The starting design is an antibody Fv, a heavy chain (HC) paired with a light chain (LC), modelled against a largely helical face of glutaredoxin from Enterobacterales.

Target sequence: MQIFDKIKKQINNNHVILYMKGNPKNPQCGFSDRTVKIILFYKIKFTYIDVLKNPDIRKYLPKYANWPTFPQLWVNKELIGGYDILYTLHNNGQLKNILNFKNII

Starting design: VH: QVQLQQSGPELVRPGVSVKISCKGSGHDLTRSHIHWVRQSHVKSLEWIGVIYPRFGLANYNQRFKGKATMTVDKSSSTAYLELARLTSEDSAIYYCSRRLPEGEYYTAYWGQGTTLTVSS VL: DIMLTQSPLSLPVSLGDQASISCRSSQGLTDIFGDTILEWYLQKPGQSPKLLIYKASDRASGVPDRFSGSGSGTDFILKISRVEAEDLGVYYCFQMFRMPYTFGGGTKLEIK

Modelled complex:
Amino acid sequence: MQIFDKIKKQINNNHVILYMKGNPKNPQCGFSDRTVKIILFYKIKFTYIDVLKNPDIRKYLPKYANWPTFPQLWVNKELIGGYDILYTLHNNGQLKNILNFKNII
Amino acid sequence: QVQLQQSGPELVRPGVSVKISCKGSGHDLTRSHIHWVRQSHVKSLEWIGVIYPRFGLANYNQRFKGKATMTVDKSSSTAYLELARLTSEDSAIYYCSRRLPEGEYYTAYWGQGTTLTVSS
Amino acid sequence: DIMLTQSPLSLPVSLGDQASISCRSSQGLTDIFGDTILEWYLQKPGQSPKLLIYKASDRASGVPDRFSGSGSGTDFILKISRVEAEDLGVYYCFQMFRMPYTFGGGTKLEIK
Repeated sequence: MQIFDKIKKQINNNHVILYMKGNPKNPQCGFSDRTVKIILFYKIKFTYIDVLKNPDIRKYLPKYANWPTFPQLWVNKELIGGYDILYTLHNNGQLKNILNFKNII
Repeated sequence: QVQLQQSGPELVRPGVSVKISCKGSGHDLTRSHIHWVRQSHVKSLEWIGVIYPRFGLANYNQRFKGKATMTVDKSSSTAYLELARLTSEDSAIYYCSRRLPEGEYYTAYWGQGTTLTVSS
Repeated sequence: DIMLTQSPLSLPVSLGDQASISCRSSQGLTDIFGDTILEWYLQKPGQSPKLLIYKASDRASGVPDRFSGSGSGTDFILKISRVEAEDLGVYYCFQMFRMPYTFGGGTKLEIK
């Protein structure tokens, strides 16, 4: 399937990729806004996809990931989670290790 | 509608272990973190810990380290709380709770509770 | 550990009264986004706790607007503008700012 191959390629080719509503400069929902701000705290290189401008991804990524909501943070080909999980990992000091800081900007 | 079904009440002798289950009805537990909380007559609500099923991380309240072990069986969508070396002080109602990220709102769901009685 | 101290322990009311419940934290609960990570729960007899308020002031889904939360820093208040019979039970504040997460001791709202 062409859309699942596109999603797989995005995740495989980008060590840290964030699927969000809006973009980092103009987030379009509160969870996307908060999530990107957490990621920006670590000053790492990451890719984003605005699912409002990519309706095929918005429709099919939830099925591909078995994860129904946005944002979705993917690191090293694995789904880490959305805002709630990232916030807790950040607050507890565990998110730094998950992001694999070898790729610091 | 109701997301979490817990195993039934337990009456046990001191010194044994018990394993309480919390099954997600119609939904995959790996989509959220799972909290365990207990409520006793002597102490009010106490947070035991949280487990993140997708990547197997758990954080325990220090008071329950060595007492409690949290696990998840992804295939059955069931979370477990194992309590070791039980004493009468462990008699309480034990709850599982999960939160789902849903758009702009948090939703918090609680199981019905599992009553544990440790006889003296 | 962060301690939450609720007052009063018991709050007798008549139906239709306004009620106010206090929660004091041993330290501030404000995160890097300026949100206060404090929740309020109601537990009715024989039931699990039910979320009323999160972020100190935001009502959870389905919670009537007669419930309001306020406060910042270390002092927080849950207000019920007109008490109804379904509001009776024990109210708990709960912080998720720093592990271990902790509850207040509870405030019983009961008929006078």

All structures here are computed, and every verdict on binding comes from a prediction of the interface, not a measurement. Numbering is sequential along each chain, and residues without an HC or LC label belong to the target.

In CDR-H1, HC Asp28 hydrogen-bonds to Asn66 and HC Arg31 lies against Trp67 and Pro68. CDR-H2 covers a mostly hydrophobic patch: HC Tyr52 meets Thr88, HC Arg54 meets Leu79, and HC Phe55 sits among Ile80, Ile85, Leu89 and Ile98. In CDR-L1, LC Asp31 hydrogen-bonds to Tyr87, LC Phe33 rests on Arg34, Lys37 and Ile38, and LC Asp35 forms a salt bridge with Arg34. CDR-L3 reaches Asn91 and Asn92. Each candidate is compared with the incumbent, the best design so far.

The first candidate, LC Phe33→Ile, ranks about level with the starting design, which remains the incumbent. Isoleucine keeps Arg34 and Lys37 but loses Ile38. The pose also shifts and several HC contacts rearrange, so the tie may reflect compensation elsewhere.

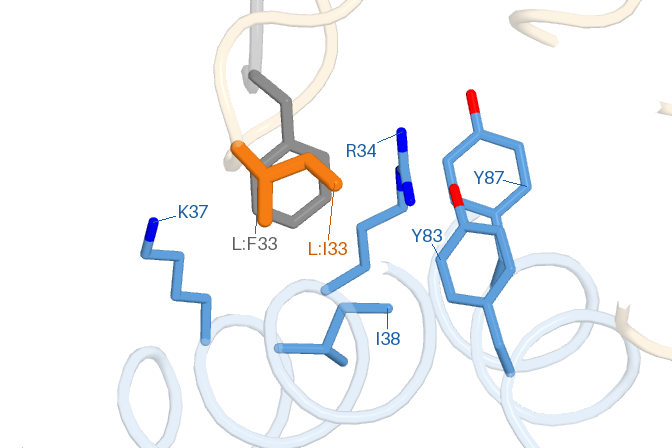
LC Phe33→Ile, with the old side chain in gray, the new one in orange, and target Arg34, Lys37, Ile38, Tyr83 and Tyr87 in blue. In every panel, a dashed line is a polar contact in that particular model; the text counts only contacts that most of the models share.

With LC Phe33→Tyr, the modelled interface deteriorates sharply. No reliable pose emerges to show what becomes of the ring's packing. Tyrosine adds only a hydroxyl, so one inference is that this spot lacks the room or the partner for a polar tip.

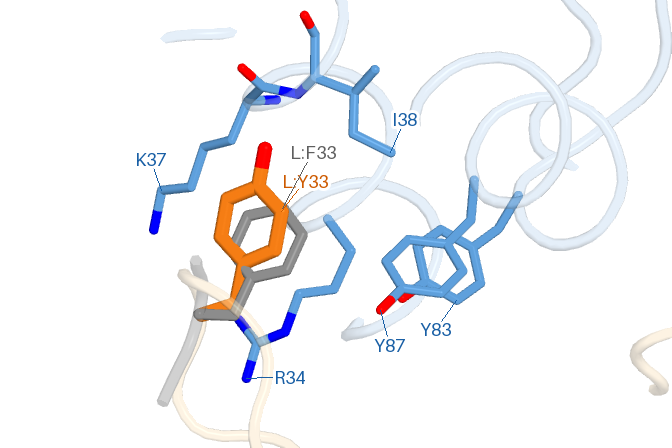
LC Phe33→Tyr beside target Arg34, Lys37 and Ile38.

LC Phe33→Leu ranks worse. Leucine stays hydrophobic but gives up the flat ring, and the complex cannot be placed with confidence. The contacts do not explain why it fares worse than isoleucine.

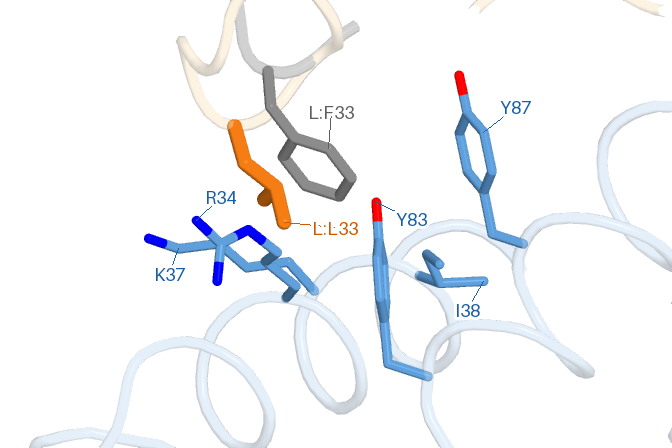
LC Phe33→Leu with target Arg34, Lys37 and Ile38.

In CDR-H1, HC Arg31→Lys is expected to hurt. Lysine preserves the charge, so arginine's broad guanidinium group may be what suits Trp67 and Pro68. The candidate's pose is too uncertain to confirm this.

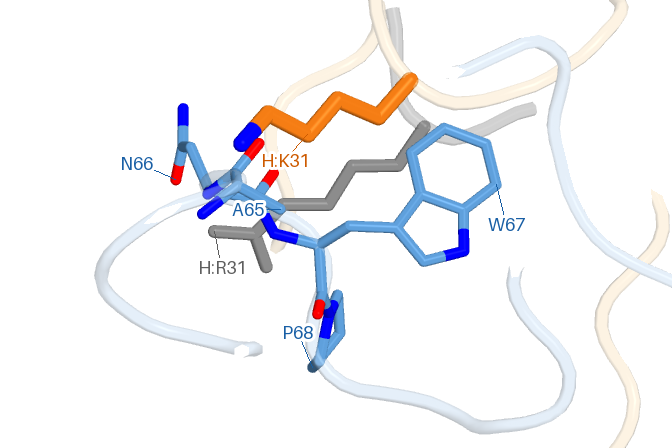
HC Arg31→Lys, laid onto the incumbent's pose, near target Asn66, Trp67 and Pro68.

The candidate carrying LC Asp35→Ser ranks far worse. Its pose is unresolved, but a short, neutral serine cannot replace the salt bridge to Arg34. Removing the acid may also leave the repulsion between Arg34 and nearby LC Lys55 unbalanced.

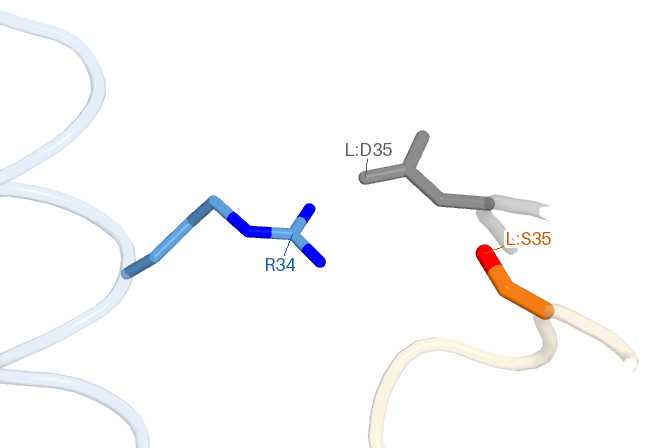
LC Asp35→Ser and target Arg34.

With LC Phe97→Leu, in CDR-L3, the modelled interface improves greatly, and this candidate becomes the incumbent. Phenylalanine makes a backbone hydrogen bond to Asn91, whereas leucine only grazes Tyr87 and Asn91. Elsewhere, HC Tyr52 gains Ile85 and HC Phe55 loses Leu89. These contacts hardly account for so large a gain, though a smaller side chain may let the Fv settle more comfortably.

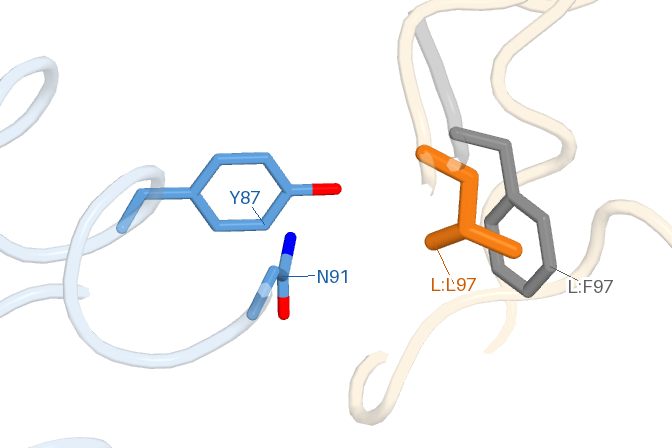
LC Phe97→Leu near target Tyr87 and Asn91.

Made on this new incumbent, HC Tyr106→Leu ranks worse. The CDR-H3 tyrosine lies against target Phe31 and Asp84, while leucine holds no lasting contact, probably for lack of reach. HC Tyr52 also trades its packing on Ile85 for a hydrogen bond to Asn92, and HC Arg54 loses one to the Ala65 backbone.

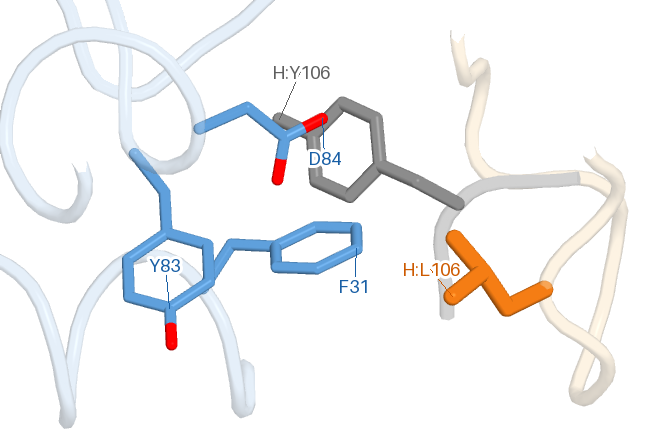
HC Tyr106→Leu with target Phe31, Tyr83 and Asp84.

LC Asp31→Tyr is expected to hurt badly. The aspartate both touches Tyr87 and hydrogen-bonds to it, and its replacement yields no dependable pose. A bulky ring plausibly cannot fit where a compact acceptor does.

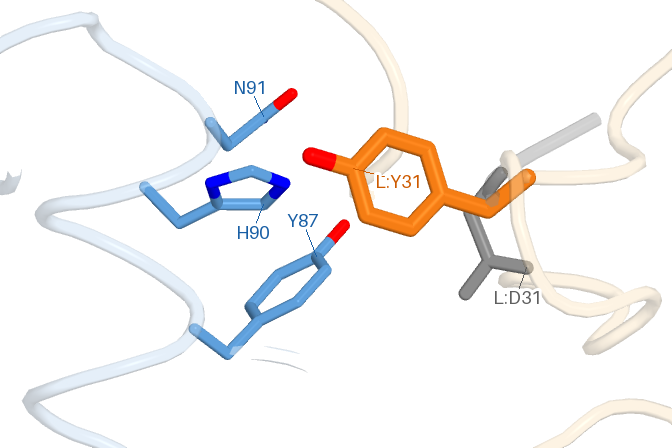
LC Asp31→Tyr near target Tyr87, His90 and Asn91.

LC Phe33→Tyr, now combined with LC Leu97, again ranks far worse. In the incumbent, the phenylalanine touches Tyr87 as well as Arg34, Lys37 and Ile38, while the tyrosine version cannot be confidently placed. The repeat suggests that the difficulty lies with the hydroxyl itself.

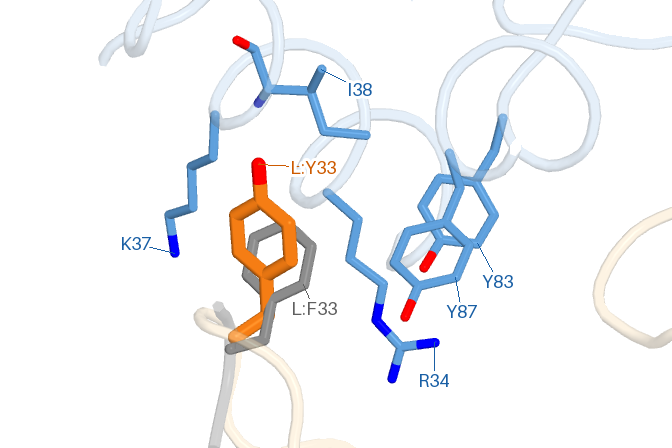
LC Phe33→Tyr among target Arg34, Lys37, Ile38 and Tyr87.

HC His33→Phe, in CDR-H1, ranks far better and joins LC Leu97 in the incumbent. Histidine's hydrogen bond to Asp84 gives way to packing against Ile85 and Thr88. Two hydrogen bonds to the target backbone appear, from HC Arg31 to Asn66 and from HC Tyr52 to Ile80, while that from HC Arg54 to Ala65 disappears. A nonpolar ring seems to match this patch better and may help seat its neighbours, so giving up a hydrogen bond can pay.

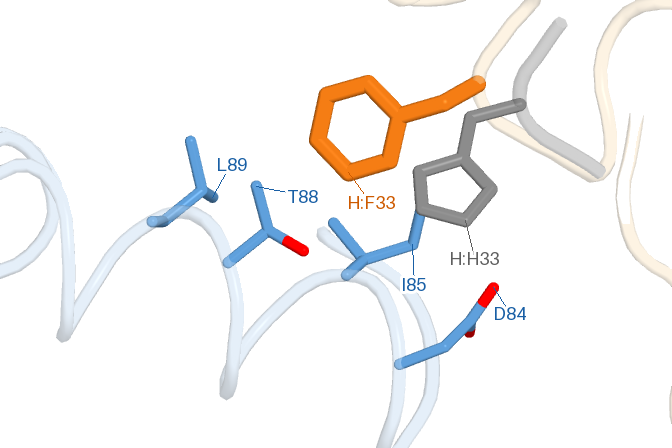
HC His33→Phe with target Asp84, Ile85, Thr88 and Leu89.

LC Ile32→Met leaves the ranking essentially unchanged and is not kept. This CDR-L1 isoleucine only brushes His90, whereas the longer methionine lies against both His90 and Ile38. The cost of ordering a flexible side chain may cancel the extra contact.

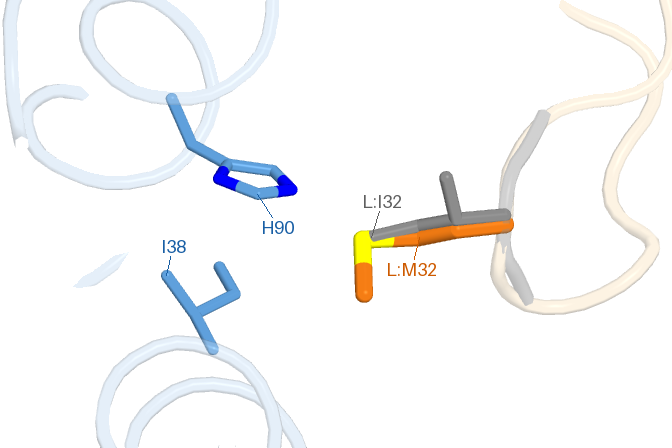
LC Ile32→Met beside target Ile38 and His90.

After HC Phe55→Leu, the modelled interface holds steady, and the incumbent stays. By this stage the phenylalanine packs only against Ile80, and leucine does the same. An aliphatic side chain appears sufficient for that job.

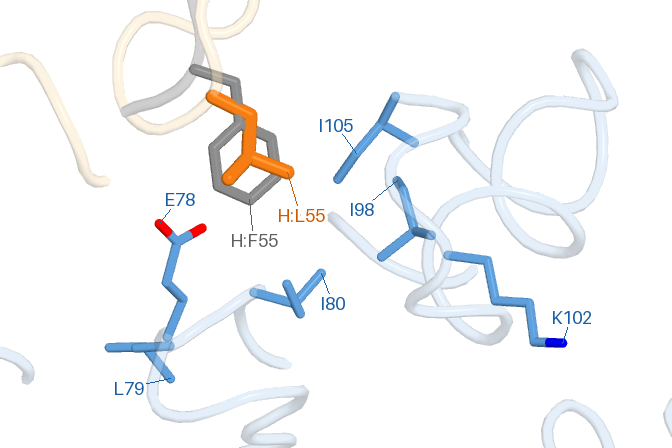
HC Phe55→Leu near target Leu79, Ile80 and Ile98.

LC Phe33→Asp makes the modelled interface deteriorate severely. The incumbent's ring nestles among Arg34, Lys37, Ile38, Tyr83 and Tyr87, but aspartate scarcely reaches Arg34 and Tyr83. An acid might look attractive beside two basic residues, yet arginine and lysine also have long hydrocarbon stems, and these seem to be what this position uses.

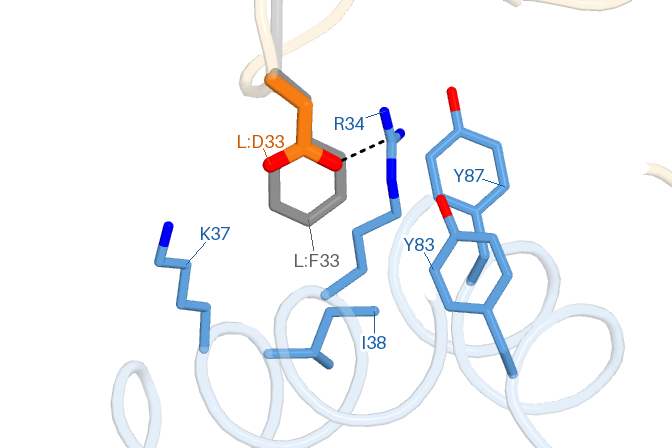
LC Phe33→Asp among target Arg34, Lys37, Ile38, Tyr83 and Tyr87.

On the current incumbent, LC Phe33→Leu ranks worse. Leucine retains Arg34, Lys37 and Ile38 but loses Tyr83 and Tyr87. New contacts from HC Asn59 to Asn92, HC Tyr106 to Tyr83 and LC Ile32 to His90 do not make up the difference. In this pose, the ring's reach to the two tyrosines probably matters.

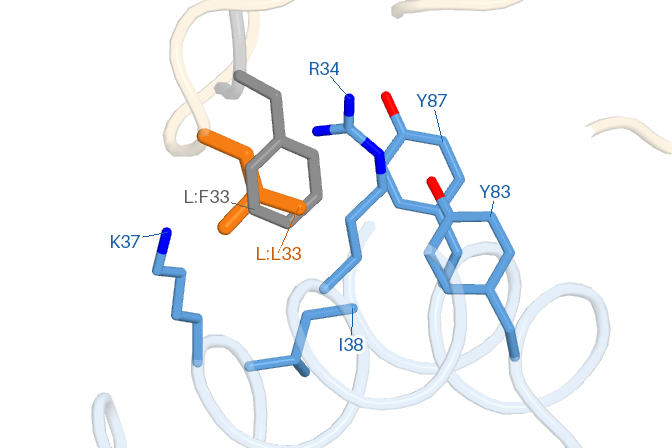
LC Phe33→Leu with target Arg34, Lys37, Ile38, Tyr83 and Tyr87.

In CDR-H2, HC Tyr52→Val is expected to hurt a great deal. Tyrosine hydrogen-bonds to the Ile80 backbone and leans on Ile85, whereas the short valine meets only Leu89. HC Arg31 also loses its hydrogen bonds to Asn66, and HC Arg54 leaves Trp67. Although HC Arg54 gains a hydrogen bond to the Leu79 backbone and HC Pro101 reaches Asp84, the result suggests that the tyrosine anchors the surrounding HC contacts.

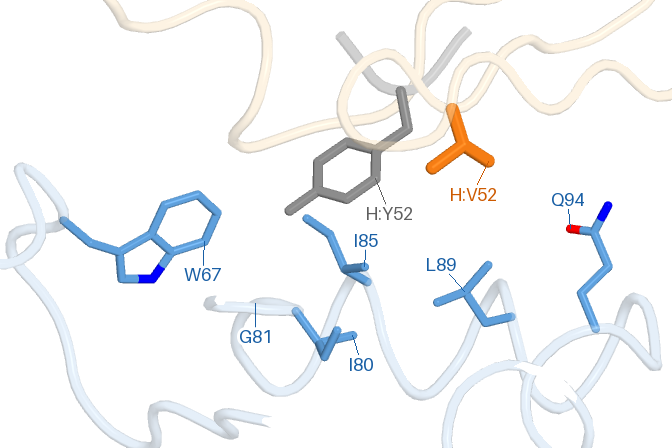
HC Tyr52→Val near target Trp67, Ile80, Ile85 and Leu89.

The best design overall carries LC Phe97→Leu and HC His33→Phe. It ranks far better than the start, and its interface is predicted with confidence.

Final design: VH: QVQLQQSGPELVRPGVSVKISCKGSGHDLTRSFIHWVRQSHVKSLEWIGVIYPRFGLANYNQRFKGKATMTVDKSSSTAYLELARLTSEDSAIYYCSRRLPEGEYYTAYWGQGTTLTVSS VL: DIMLTQSPLSLPVSLGDQASISCRSSQGLTDIFGDTILEWYLQKPGQSPKLLIYKASDRASGVPDRFSGSGSGTDFILKISRVEAEDLGVYYCFQMLRMPYTFGGGTKLEIK

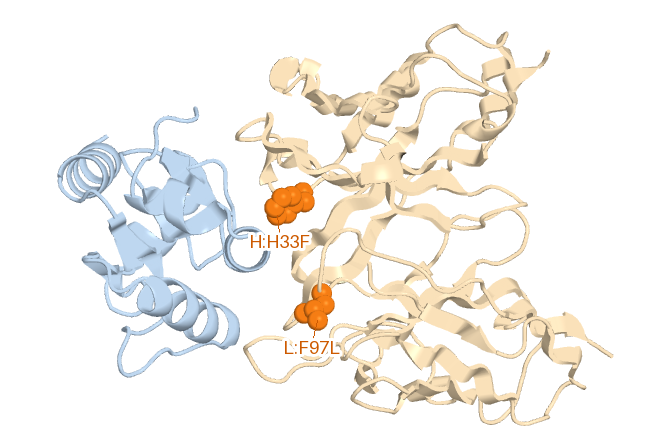
The final complex, with the target in pale blue, the binder in pale orange, and the side chains from LC Phe97→Leu and HC His33→Phe as orange spheres.

Against this target, the predictions favor well-placed aromatic rings supported by specific polar contacts. On the heavy chain, they favor HC Phe33 over histidine against Ile85 and Thr88, HC Tyr52 reaching the Ile80 backbone, and HC Tyr106 spanning target Phe31 and Asp84. HC Arg31 is preferred to lysine along the loop from Asn66 to Pro68. On the light chain, they favor LC Phe33 between the helices bearing Arg34 and Tyr87, flanked by small acids: LC Asp31 for Tyr87 and LC Asp35 for Arg34. LC Leu97 is preferred to phenylalanine despite making little direct contact.

There is some latitude at HC 55, which accepts leucine, and LC 32, which accepts methionine. LC 33 is more demanding: tyrosine and aspartate are strongly disfavored, leucine ranks worse, and isoleucine merely ties, in the starting design and with a shifted pose. The predictions also argue against replacing either HC tyrosine with a shorter aliphatic side chain, putting a bulky ring at LC 31, or removing the charge partner of Arg34.